# Shaping a nanobody against human SPTBN5

An isoleucine on a strand of the target, human spectrin beta chain, non-erythrocytic 5 (SPTBN5), met all three binding loops (CDRs) of the starting nanobody. Every structure and outcome here was predicted by computation, and none was measured.

Target sequence: TPTMEGSLEFKQHLLPGGRQPSSSSWDSCRGNLQGSSLSLFLDERMAAEKVASIALLDLTGARCERLRGRHGRKHTFSLRLTSGAEILFAAPSEEQAESWWRALGSTAA

Starting nanobody: DVQLVESGGGLVQPGGSLRLSCAASGRTFSTYAMGWFRQAPGKEREFIGAISWRGGSTYYAVSEKGRFTISRDNSKNTLYLQMNSLRPEDTAVYYCAAKSGFTWELPTEYDYWGQGTLVTVSS

Backbone model:
Amino acid sequence: TPTMEGSLEFKQHLLPGGRQPSSSSWDSCRGNLQGSSLSLFLDERMAAEKVASIALLDLTGARCERLRGRHGRKHTFSLRLTSGAEILFAAPSEEQAESWWRALGSTAA
Amino acid sequence: DVQLVESGGGLVQPGGSLRLSCAASGRTFSTYAMGWFRQAPGKEREFIGAISWRGGSTYYAVSEKGRFTISRDNSKNTLYLQMNSLRPEDTAVYYCAAKSGFTWELPTEYDYWGQGTLVTVSS
């Protein structure tokens, strides 16, 4: 199972159930992909210690799509979970966004 | 772990305002999404709204849009609920709760709960 990690910005676009949040803005994190689980940590230290993740996302059945420059960021992809939640991510470069997209590339039909 | 204590409840007249606080103890408050719930006598616990760990995302129950505002101050480890235009049907015990992950409305997603503070809206 591939491991991927790195700095990301993220924005909660849709809540579980597919509802829009009342407000949402970009925030930063350190992402860690292990198997079908994506953990988000507040910073690199917490990611290295693997404690107190700010989110643990089960990617089983999720869809991951590359985006074309909207929402105030350039190197973006989206992750739609089976719960109906959708999170937008921005990587520091197009190469890293592509790497994340490939690593997350399992979308269950 | 985080421990949560609500305060600021009490008796208020219809049309009035009240600000609830939820004090967190523990070193990880900023890593939790926080929610407010309430439970009126004889009713099920009702979602009011939630806020992400840094306040970048907020979400409110449709029925509460415009009257209630959730905020947090991570430097003080405190979550707030500002309630305006209060009505008798807002009478309930109000609870704050914490979870890891993104905001959500289901009580079963929240790991830590306060003991509640009573708000009574009556003439």

Numbering runs sequentially along each chain, without an antibody scheme. Each design was made from the best so far, called the parent, and every mutation was in the binder.

1. R54F and F102Y altered two loops. In CDR2, Arg54 had formed a salt bridge with target Asp27 and hydrogen bonds with target Ser28. In CDR3, Phe102 had nestled among target Phe10, Gln12, Ala55, Leu57 and Ile87. Predicted engagement faded sharply, and the parent stayed. No reliable pose emerged. Losing the charge pair or pushing a hydroxyl into a mostly nonpolar pocket could each have been responsible.

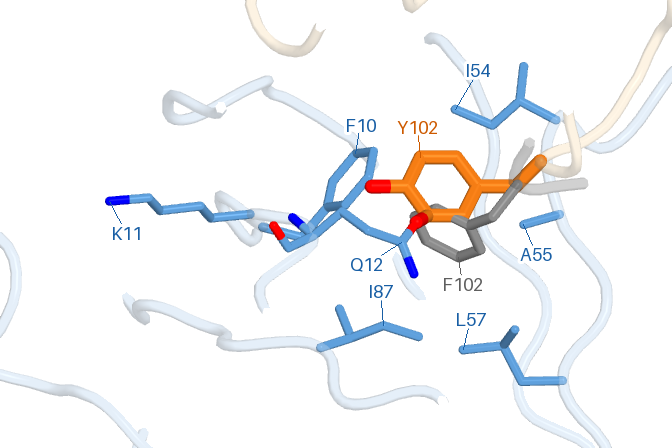
F102Y near target Phe10, Gln12 and Ile87, with the old side chain gray, the new one orange and target residues blue. These views use one predicted model apiece and draw its polar contacts as dashes; the discussion ignores those that don't recur across predictions.

2. T31S shortened a CDR1 residue that had rested against target Met46, Ala52 and Ile54, while T103V replaced a CDR3 residue hydrogen-bonded to target Gln12. The computed verdict was beneficial, making this the parent. Ser31 only grazed target Leu42 and residues 52 to 54, and Val103 brushed target Gln12 and Leu15. These lighter contacts did not explain the gain.

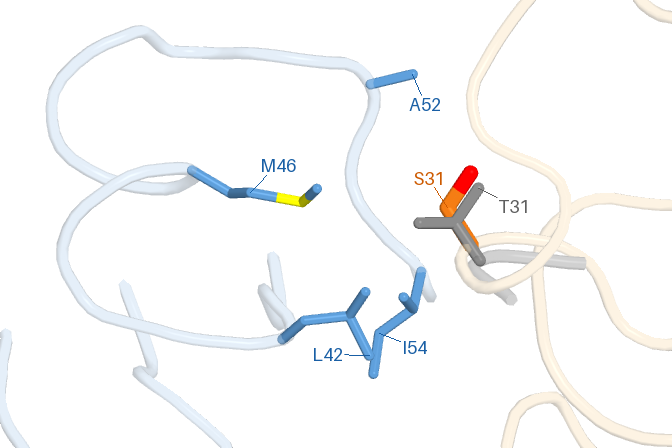
T31S beside target Leu42, Met46, Ala52 and Ile54.

3. G101D and F102V changed CDR3 neighbors: Gly101 had shared a backbone hydrogen bond with target Ile54, and Phe102 had occupied the pocket by target Phe10. The pair badly hurt predicted binding and was dropped. The binder could not be placed with confidence. Aspartate may have crowded the backbone pairing, or valine may have underfilled the pocket.

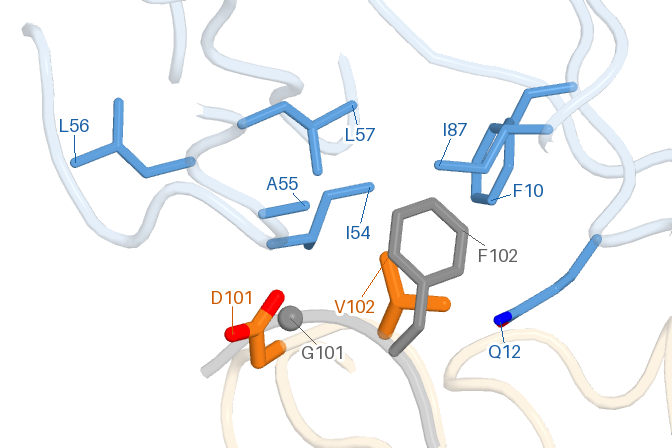
G101D and F102V near target Phe10, Ile54, Ala55 and Leu57.

4. A50G trimmed a CDR2 residue with no lasting target contact, and V103T restored threonine where valine had brushed target Gln12 and Leu15. Modelled engagement intensified greatly, and both mutations were kept. Gly50 still made no steady contact, while Thr103 leaned on target Pro16. Binder Ser57 moved its hydrogen bond from target Ser24 to the Ser25 backbone. Binder Tyr59 and Val62 gained packing on target Pro21 and Arg19, respectively, although binder Gly56 and Tyr59 each lost a hydrogen bond. Removing a methyl group may have let the loops resettle.

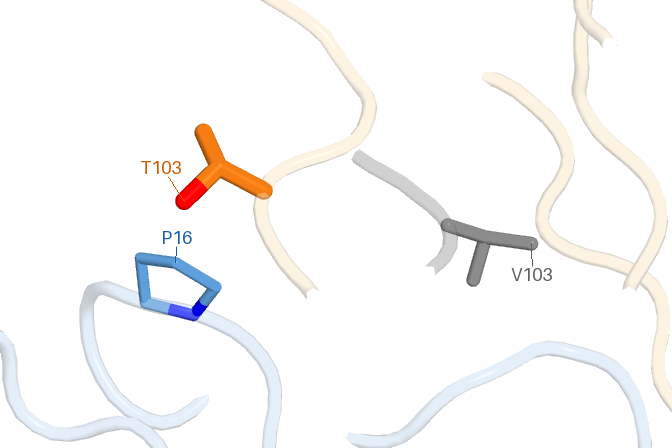
V103T beside target Pro16, with the old binder laid onto the new pose.

5. S52T and S100T each added a methyl group. Ser52 in CDR2 had lacked a steady partner, whereas Ser100 in CDR3 had lain against target Ile54. The predicted verdict was slightly detrimental, so the parent stood. Both threonines behaved as the serines had, leaving the small loss unexplained.

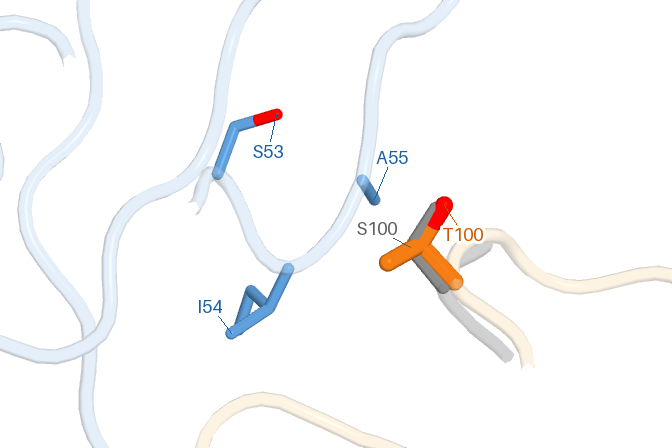
S100T beside target Ser53, Ile54 and Ala55.

6. G50A returned alanine to a position without target contacts, and S100T again changed the serine against target Ile54. Together they hurt modelled binding and were discarded. Thr100 kept that contact, but binder Gly56 and Ser57 regained their earlier hydrogen bonds, binder Phe102 lost its backbone bond to target Gln12, and binder Thr103 left target Pro16. Since design 5 also carried S100T and lost less, glycine at 50 probably mattered indirectly.

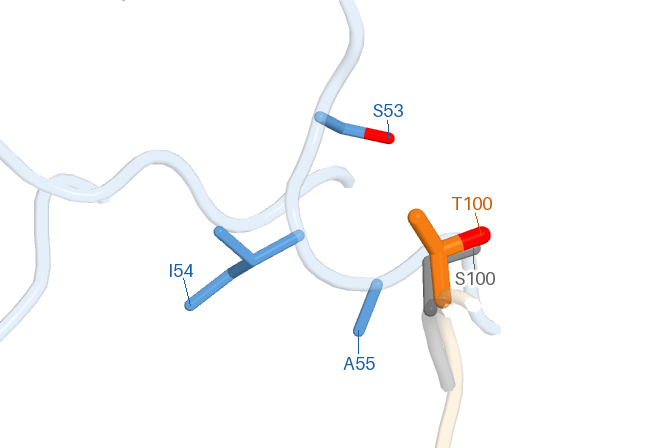
S100T with target Ile54 and its neighbors Ser53 and Ala55.

7. S100V alone replaced the serine resting on target Ile54. Expected engagement fell steeply, and the parent remained. Valine still touched that isoleucine, but binder Val62, Phe102 and Thr103 lost interactions with target Arg19, Gln12 and Pro16, respectively. Threonine has nearly valine's shape and had been better tolerated, suggesting that a hydroxyl here helped position CDR3.

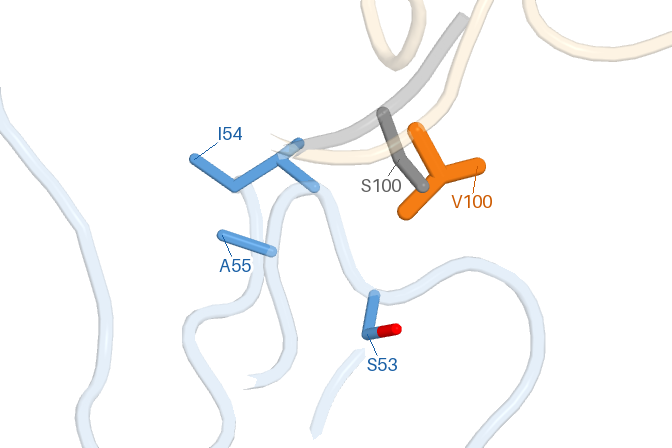
S100V beside target Ser53, Ile54 and Ala55.

8. S30V, W53M and T103Y spanned all three loops. Ser30 had skimmed target Leu42, Trp53 had covered target Phe10 and Ile54, and Thr103 had met target Pro16. The computed verdict was strongly detrimental, and none was kept. Val30 pressed on target Leu42, Met53 retained tryptophan's partners, and Tyr103 lay on target Leu15. Flexible methionine may have been a poor substitute for a broad ring, or tyrosine may have been too bulky.

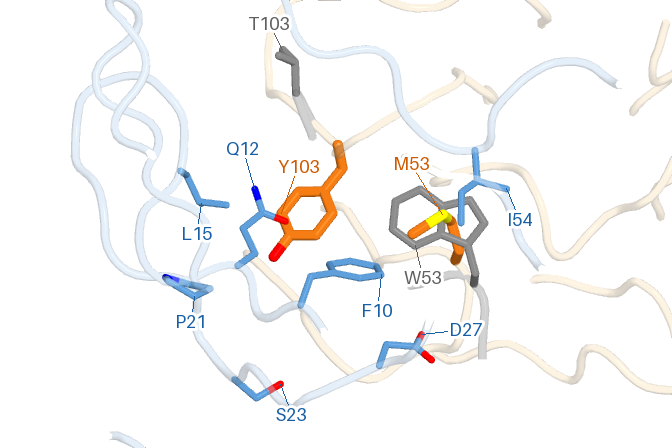
W53M and T103Y near target Phe10, Gln12, Leu15 and Ile54.

9. R27F, S30R, S57T and S100T came together. In CDR1, Arg27 had grazed target Val51 and Ala52, and Ser30 had grazed target Leu42. Binder Ser57 had contacted target Ser24 and Ser25, and binder Ser100 had met target Ile54. The set slightly helped predicted binding and became the parent. Arg30 lay against target Leu42 and formed a salt bridge with target Asp43, though near the like-charged target Arg45. Thr57 touched target Pro21 and hydrogen-bonded to target Ser24, Thr100 kept its partner, and Phe27 had no steady one. The new charge pair may have offset small costs elsewhere.

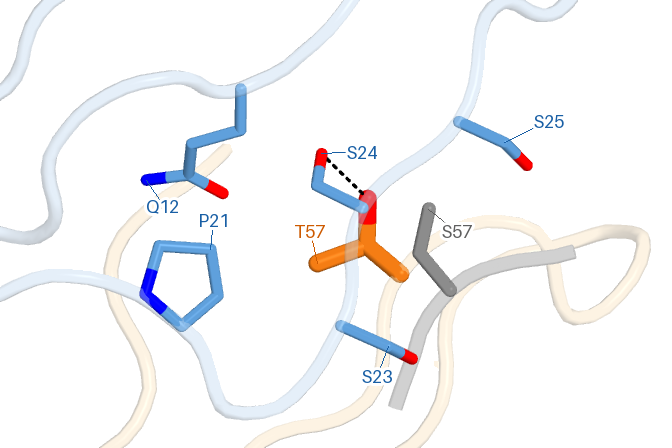
S57T near target Pro21, Ser23, Ser24 and Ser25.

10. R54L, G101Y and W104Y replaced the arginine paired with target Asp27, the glycine bonded to target Ile54, and a CDR3 tryptophan hydrogen-bonded to target Gln12. Predicted engagement dropped severely, leaving the parent in place. There was no trustworthy pose to inspect. As in designs 1 and 3, lost charge or bulk at the glycine was a plausible cause, though neither was isolated.

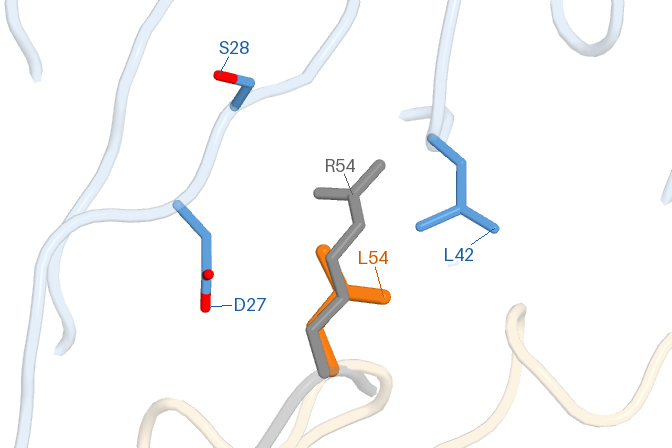
R54L near target Asp27, Ser28 and Leu42.

11. T28I, M34V, S52A, E64V and T103S were combined. Thr28 in CDR1 had rested on target Ala52, and Thr103 on target Pro16. Binder Met34 (CDR1), Ser52 (CDR2) and Glu64 (framework) had no stable contacts. The modelled verdict was beneficial, and all five were carried forward. Ile28 lightly touched target Met46 and Ala52, Ser103 just reached target Pro16, and the others gained no partners. The contacts did not account for the improvement.

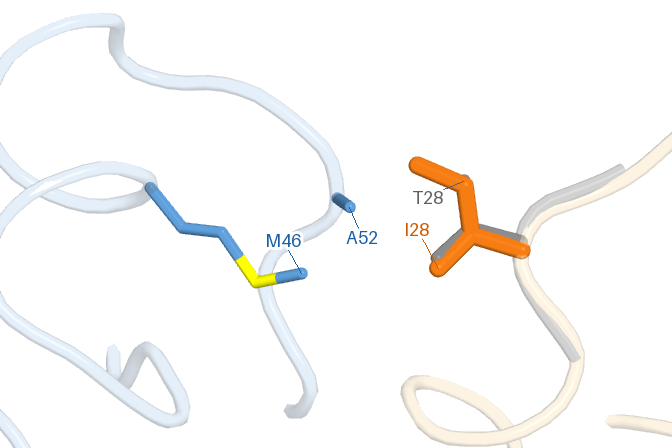
T28I beside target Met46 and Ala52.

12. I28L reshaped the side chain grazing target Met46 and Ala52, and A52S restored serine at a binder position without contacts. The change was roughly neutral for predicted binding, so the parent stayed. Leu28 settled on target Met46 and binder Trp104 on target Leu15, but this extra packing apparently added little.

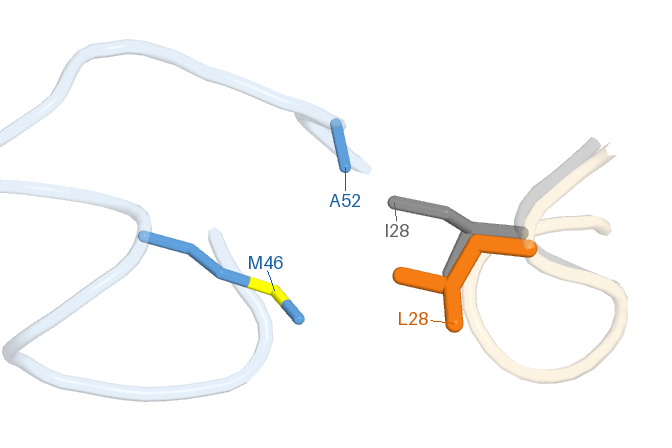
I28L beside target Met46 and Ala52.

13. T108S and E109D shortened two CDR3 residues that had no steady hold on the target. Computed engagement remained about level, and the parent was retained. Neither new residue found a partner. Binder Glu105 lost its salt bridge to target Arg19, perhaps balanced by binder Ile28 and Trp104 packing on target Ala52 and Leu15.

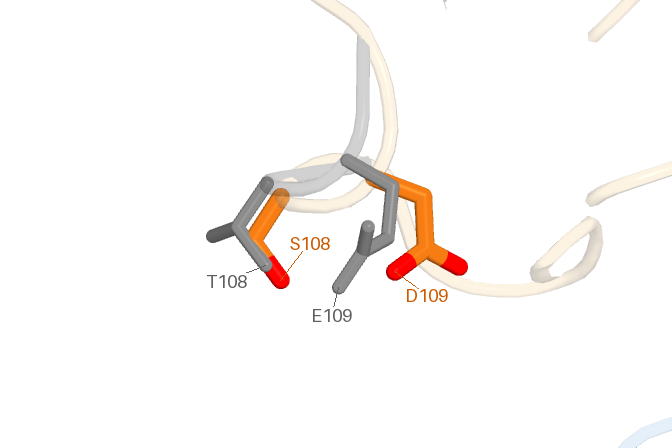
T108S and E109D, with no target residue close enough to draw.

14. E109D alone shortened the same noncontacting glutamate. The predicted verdict was inconsequential, and it was not adopted. Asp109 made no steady contact, while the bridge to target Arg19 again gave way and packing on target Leu15 appeared. Comparison with design 13 suggested that T108S also mattered little.

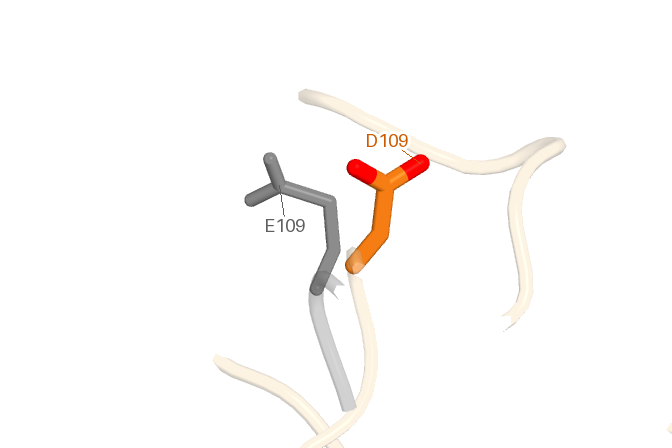
E109D, with no target residue within drawing range.

Design 11 was the best overall, predicted to be far better than the start and to form a confidently modelled interface. It carried R27F, T28I, S30R, T31S, M34V, A50G, S52A, S57T, E64V, S100T and T103S.

Final sequence: DVQLVESGGGLVQPGGSLRLSCAASGFIFRSYAVGWFRQAPGKEREFIGGIAWRGGTTYYAVSVKGRFTISRDNSKNTLYLQMNSLRPEDTAVYYCAAKTGFSWELPTEYDYWGQGTLVTVSS

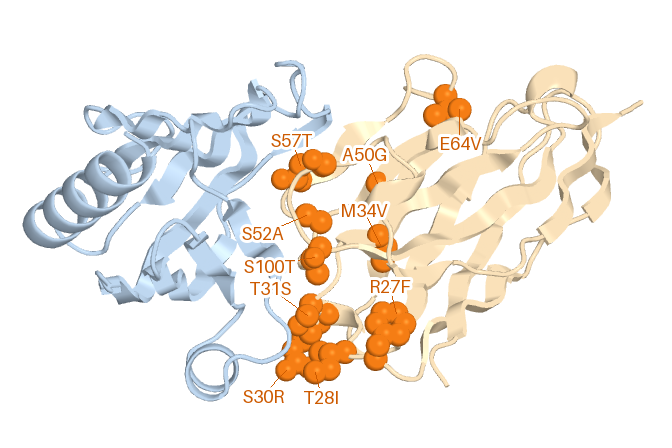
The final complex, with the target pale blue, the binder pale orange and side chains that differ from the start as orange spheres.

For this target, the predictions favored a binder with aromatic Trp53 and Phe102 on the nonpolar patch around target Phe10, positive Arg54 opposite target Asp27, and Trp104 bonded to target Gln12. They favored backbone pairing from Gly101 to target Ile54, and from Gly56 and Thr58 to the target's run of serines. Around that core, they preferred glycine at binder position 50, serine or threonine at 100, and a small residue at 103. The clearest thing to avoid was valine at 100. Replacing Trp53, Arg54, Gly101, Phe102 or Trp104 also accompanied large predicted losses, though always alongside other mutations.